# Editing a nanobody against a polyhydroxyalkanoic acid system protein

The target was a polyhydroxyalkanoic acid system family protein from Burkholderiales, or possibly one domain of it.

Target sequence: MPVLHIRRSHALGLDRARELAARWTAEAEARFGMRCSPQPGEGADIVRFQRSGVQGELRVAADCFSLEARLGLVLGAFAPRIQAEIEANLDQLLAGEAGLPPATP

Starting nanobody (VHH): QVQLQESGGGLVQAGGSLRLSCAASGSISSFDAIDWDRQAPGKQRELVATILGNGGTGYADSVKGRFTISRDNAKNTVYLQMNSLKPEDTAVYYCNALKMPTVFDMREYWGQGTQVTVSS

Predicted structure:
């Protein structure tokens, strides 16, 4: 069973990272039928997610996002493509944050 | 809209063989994967075999070495050759097709199913 590991550093701080993660997971629930379950953790949040053929977790920290996903037989056959598309999507989201003004004037 | 129709099910003695067919109303070359799943009474549906758009195949451990998935693009048909059948293989077999334009937009299409019964 293939396991995807995706990690991206950022400088958003925990509050802003939580906001971005909430939007990203809401989109996953609305568009892909994911069930996402946020769980509190020390220094970081864990969002567990699952659907048919996928299960995993997103770690949301002040300075990085870390995603681990286990793929079933069918989706596992597309693991390199899935990883590349998730990485591109995350890079695009983080680039949008880099263009935002500071949260406090 | 793609329609999938399974055929070839029936009653067979243990140790026997059957070949299931899944005929598509459109081109099967447009799908990223086409699968056979099965569901026995009172059990969860399980994946049996998959064939990818590039021709790669995958099988559940319970059927490896006994079942073979194949495709005929000209006939828009996917086959499941089932050899050395066991009573445990008794189930309704479903054809499932996957389109995945992006990993964020997956679409599945299901057939109606065909019954396979393996008697001892």

Residues are numbered sequentially along each chain, not by an antibody numbering scheme. All structures and effects on binding described here were computed, not measured.

The site was largely helical and hydrophobic. The nanobody's CDR1, CDR2 and framework Leu47 covered target Leu73, Val74, Ala77 and Phe78. Its CDR3 reached target Phe32, Leu75, Ile82, Ile86 and Asn89 and made backbone hydrogen bonds with Arg81 and Glu85. Each design was built on, and compared with, the best one so far, called the parent.

## D35P

Our model suggests that D35P had little effect on recognition of the target. In CDR1, Asp35 had only grazed target Val74, whereas proline packed against it. A nonpolar ring suits a valine neighbour, but the new contact brought no clear gain, and the starting design remained the parent.

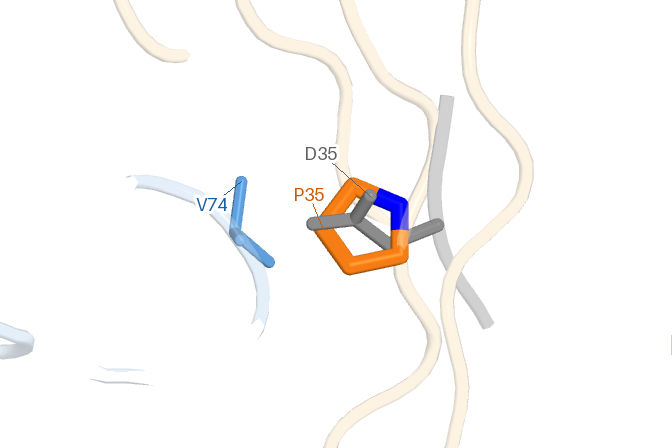
D35P beside target Val74, with the old side chain gray, the new one orange and target residues blue. Each close-up shows one of several predicted models, with close polar atoms joined by dashes; the description keeps to bonds found in a majority of the models.

## D32N, G58D and Y59L

The predicted effect of D32N, G58D and Y59L together was much weaker binding. Binder Asp32 had rested on target Phe78 and formed a salt bridge with Arg81, which neutral asparagine cannot do. Gly58 and Tyr59 in CDR2 had lain at the edge of target Leu73, an unpromising neighbour for a new charge. The model could not place this design reliably, so these explanations remained guesses, and the edits were dropped.

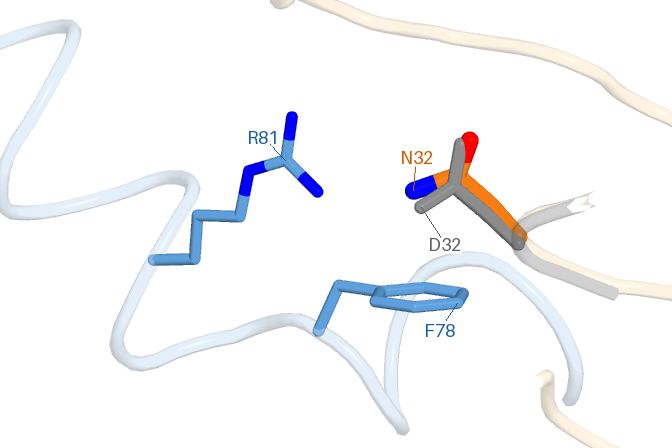
D32N near target Phe78 and Arg81, with the variant overlaid on the parent's pose.

## D32R, V103L and F104M

In our computational screen, D32R, V103L and F104M together were predicted to weaken binding greatly. The first put a positive charge where the binder had paired with target Arg81. The others reshaped two CDR3 side chains: Val103, which had lain against target Ile82 and Glu85, and Phe104, against Phe32, Ile86 and Asn89. Repulsion or poorer packing could have been responsible, but no dependable pose emerged, and the parent stayed.

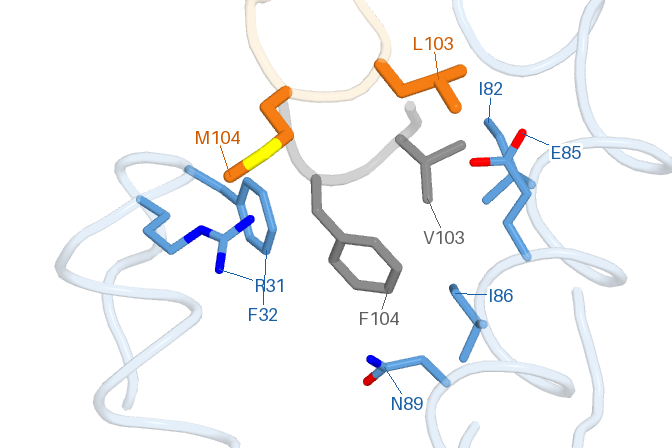
V103L and F104M near target Phe32, Ile82, Glu85 and Ile86, with the variant overlaid on the parent's pose.

## A33I, T50I and F104Y

The combination of A33I, T50I and F104Y appeared highly detrimental to predicted binding. Binder Ala33 had sat against target Phe78, Thr50 against Leu73 and Val74, and Phe104 against Phe32 and Ile86. All three replacements added bulk at existing contacts and may have crowded them. The pose was too uncertain to tell, and none was kept.

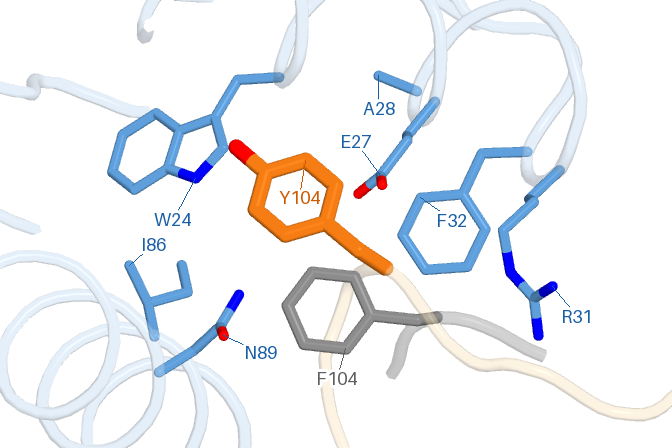
F104Y among target residues including Phe32, Ile86 and Asn89.

## A33Q

Relative to the parent, A33Q was predicted to be very detrimental to binding the target. It replaced the CDR1 methyl group that touched target Phe78 with a long polar side chain, and the model no longer settled on a pose. This single edit, which was discarded, suggested that glutamine fitted poorly against that hydrophobic surface.

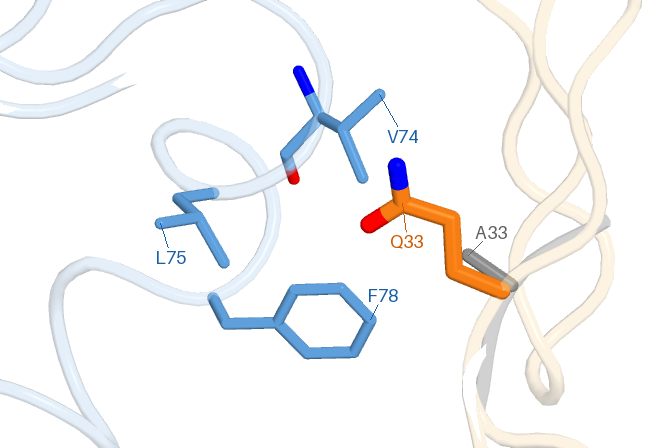
A33Q near target Val74, Leu75 and Phe78, with the variant overlaid on the parent's pose.

## A33G, T102F and D105I

When A33G, T102F and D105I were introduced into the parent, predicted binding fell sharply. Glycine removed the methyl group facing target Phe78. The CDR3 edits put hydrophobic groups at marginal contacts, Thr102 near target Arg81 and Glu85, and Asp105 near Phe32. With no reliable pose, their effects could not be separated, and all were dropped.

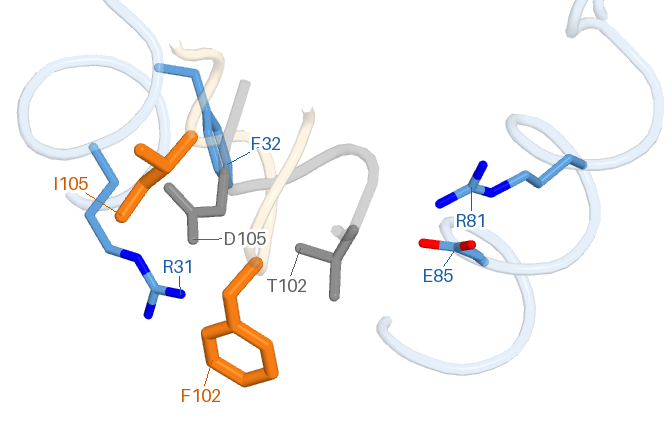
T102F and D105I near target Arg31, Phe32, Arg81 and Glu85, with the variant overlaid on the parent's pose.

## A33P and G58Q

Our model suggests that A33P with G58Q severely hindered recognition of the target. Proline would constrain the CDR1 backbone beside target Phe78, while glutamine added a polar group near Leu73. The placement was again uncertain, and the parent stood. Every replacement of binder Ala33 had fared badly, hinting that alanine's size and backbone preferences both suited the spot, although only glutamine was tested alone.

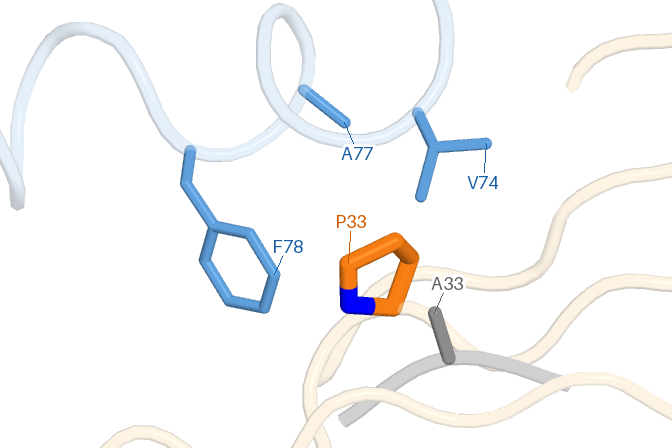
A33P beside target Val74, Ala77 and Phe78.

## G58S and D105L

The computed effect of G58S with D105L was weaker binding. Binder Gly58 had made only glancing contact with target Leu73, as had Asp105 with Phe32. Those contacts did not explain the loss, and the new design could not be positioned with confidence. Neither edit was carried forward.

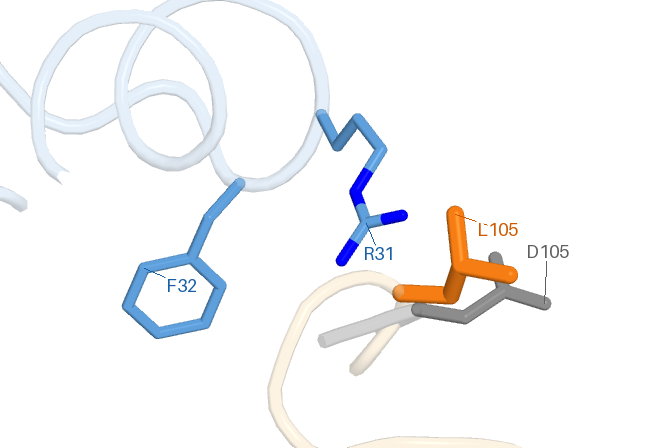
D105L near target Arg31 and Phe32.

## V103F

In our computational screen, V103F was predicted to strengthen binding. In CDR3, valine had packed against target Ile82 and Glu85. Phenylalanine kept the Ile82 contact and the backbone hydrogen bond with Glu85, and also reached Val54 and Ile86. The larger ring probably filled a hydrophobic pocket that valine had left partly empty. The gain came despite the loss of the salt bridge between binder Asp32 and target Arg81, and this design became the parent.

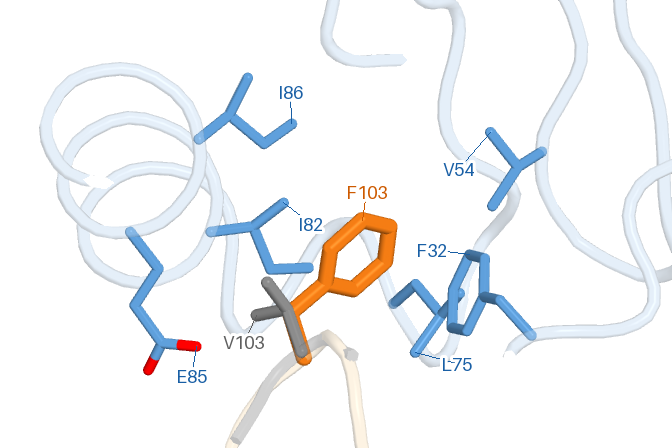
V103F among target residues including Val54, Ile82, Glu85 and Ile86.

## T102F and F104L

The pairing of T102F and F104L appeared detrimental to predicted binding. Like threonine, binder Phe102 merely brushed target Arg81 and Glu85. Leu104 kept the contact with target Asn89, touched Phe32 and made a backbone hydrogen bond with Arg31, but gave up the ring's packing against Glu85 and Ile86. That loss was a plausible cause, though the edits were not separated. The Asp32 salt bridge returned without rescuing the design, which was set aside.

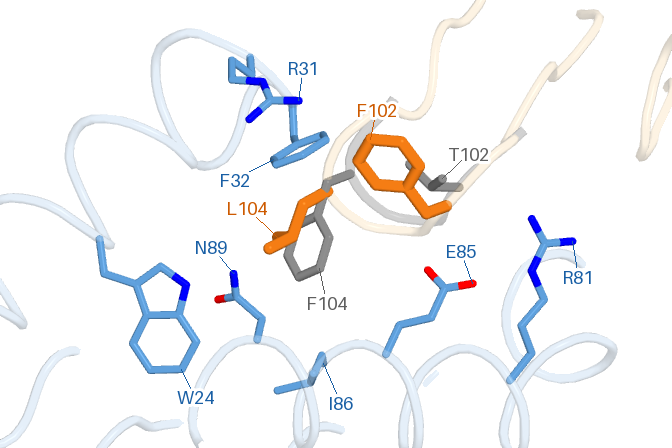
T102F and F104L near target Arg31, Phe32, Arg81, Glu85, Ile86 and Asn89.

## L52F and T102R

Relative to the parent, L52F with T102R was predicted to be beneficial for binding the target. In CDR2, Phe52 retained leucine's contacts with target Ala77 and Phe78 and added Val74, as a broad ring on a nonpolar surface might. Binder Met100 also gained a contact with target Leu75. Arg102 brought a complementary charge near target Glu85 but only grazed it, forming no salt bridge. Neither edit could be credited alone, and both passed into the new parent.

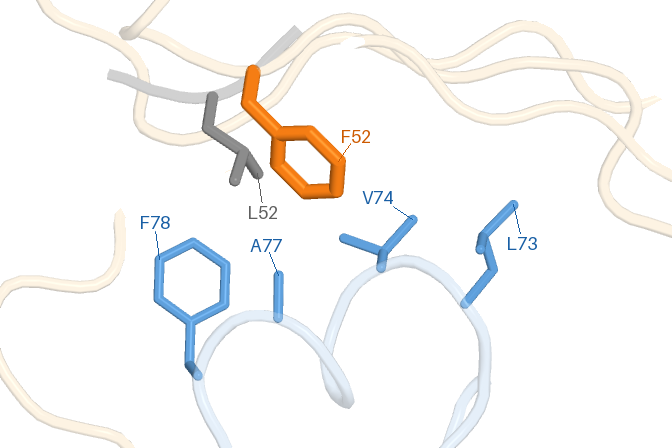
L52F beside target Leu73, Val74, Ala77 and Phe78.

## F103E

When F103E was introduced into the parent, predicted binding was greatly weakened. Binder Phe103 had by then been nestled among target Phe32, Val54, Ile82 and Ile86. Glutamate lost all that packing and the hydrogen bond with Glu85, making a backbone hydrogen bond with target Arg31 instead. Binder Met100, Phe104 and Met106 each lost a contact too, though Phe104 picked up Ile82. The pocket probably could not accommodate a charge, and phenylalanine stayed.

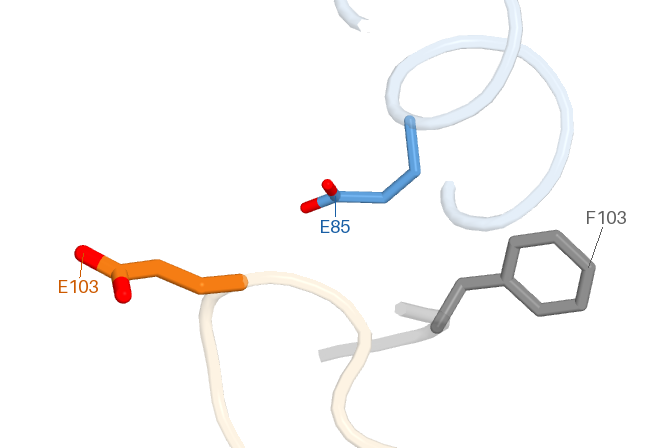
F103E near target Glu85, with the parent overlaid on the new pose.

## F103Y

Our model suggests that F103Y strongly hindered recognition of the target. Tyrosine preserved the backbone hydrogen bond with target Glu85 but none of the ring's packing in the pocket. It differs by a single hydroxyl, which presumably lacked room or a polar partner there. An aromatic ring was not sufficient, and the edit was dropped.

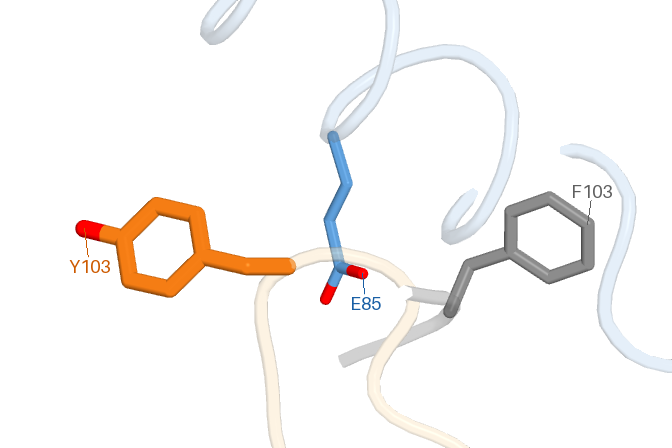
F103Y near target Glu85, with the parent overlaid on the new pose.

## T50S and F103L

The predicted effect of T50S with F103L was much weaker binding. Lacking threonine's methyl, binder Ser50 only skimmed target Leu73 and Val74. Leu103 still contacted target Phe32, Ile82, Glu85 and Ile86 but fell short of Val54. Binder Phe104 shifted from Glu85, Ile86 and Asn89 toward target Glu27. Both smaller side chains may have loosened the fit, and restored CDR1 contacts with target Phe78 and Arg81 did not compensate. The parent was retained.

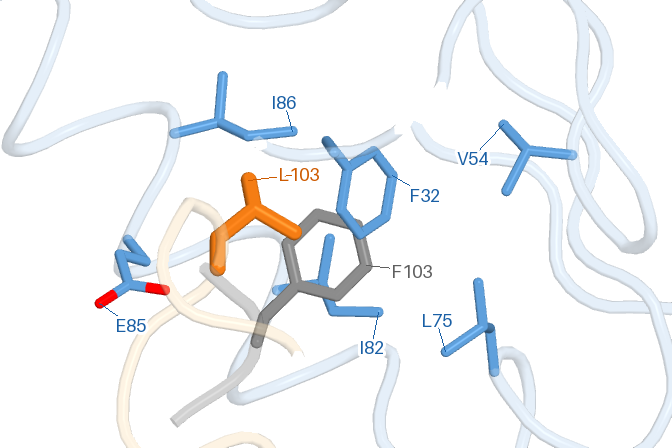
F103L among target residues including Phe32, Val54, Ile82 and Ile86.

## F31L, D35P and G58L

In our computational screen, F31L, D35P and G58L together were predicted to strengthen binding. Binder position 31 made no stable target contact before or after, and Leu58, like glycine, only brushed target Leu73. Pro35 packed against target Val74, while binder Thr50 lost its contact with Leu73. Since D35P alone had been roughly neutral in the starting design, these contacts did not readily explain the gain. All three edits entered the new parent.

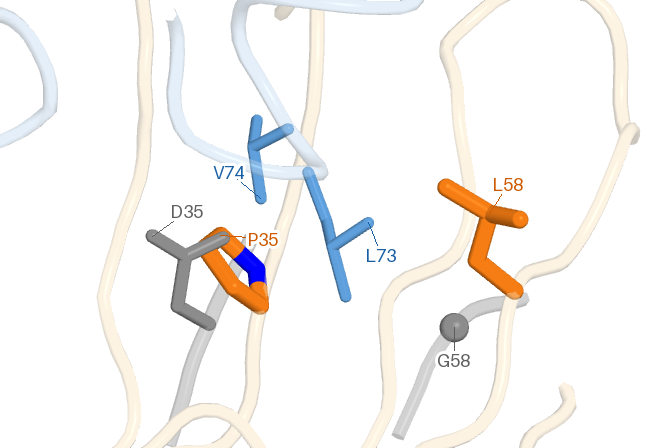
D35P and G58L beside target Leu73 and Val74.

## F104Y

F104Y appeared detrimental to predicted binding. Tyrosine touched the same target residues as phenylalanine, namely Phe32, Glu85, Ile86 and Asn89, though binder Thr50 lost its contact with Val74. The local contacts gave no clear reason for the decline, but the hydroxyl may have been awkward to bury. The edit was not kept.

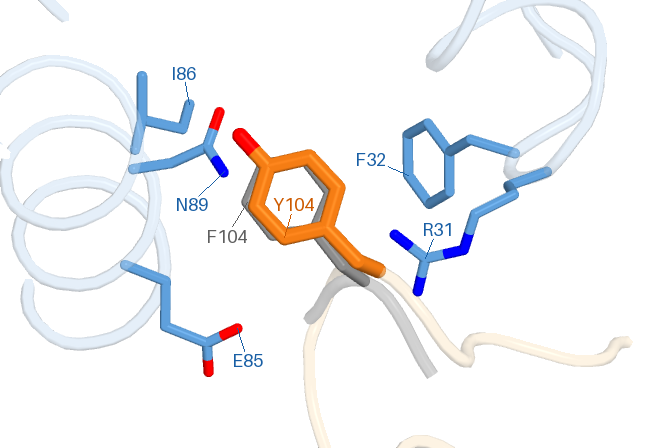
F104Y among target Arg31, Phe32, Glu85, Ile86 and Asn89.

## The resulting nanobody

The best design carried F31L, D35P, L52F, G58L, T102R and V103F. It was predicted to bind far better than the starting nanobody, with moderate confidence in the modelled interface.

Final sequence: QVQLQESGGGLVQAGGSLRLSCAASGSISSLDAIPWDRQAPGKQRELVATIFGNGGTLYADSVKGRFTISRDNAKNTVYLQMNSLKPEDTAVYYCNALKMPRFFDMREYWGQGTQVTVSS

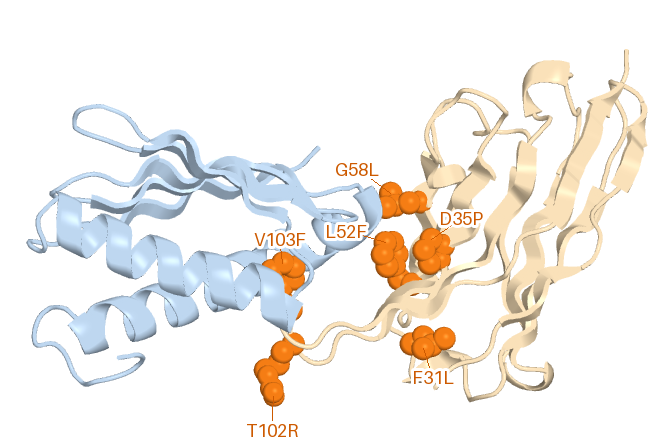
The final complex, with the target pale blue, the binder pale orange and side chains that differ from the start as orange spheres.

## What the predictions favor at this site

Above all, the predictions favored phenylalanine at binder position 103, in the pocket formed by target Phe32, Val54, Ile82 and Ile86. Valine was less effective, and tyrosine and glutamate were strongly disfavored. Position 104, against target Phe32, Glu85, Ile86 and Asn89, also preferred phenylalanine to tyrosine. Leucine at either position appeared only in poorer designs with other edits.

The target's surface from Leu73 to Phe78 was met mainly by nonpolar groups, from binder Pro35, Leu47, Thr50, Phe52, Met100 and Met106, though their individual contributions were not established. Polar contacts completed the final model: backbone hydrogen bonds from binder Met100 and Phe103 to target Arg81 and Glu85, and a salt bridge between binder Glu108 and target Arg51. The salt bridge from binder Asp32 seemed dispensable, although that residue still rested on target Phe78.

The predictions argued for keeping binder Ala33, for avoiding charges or hydroxyls on the CDR3 side chains that face the hydrophobic pocket, and against assuming that any added hydrophobic bulk would help.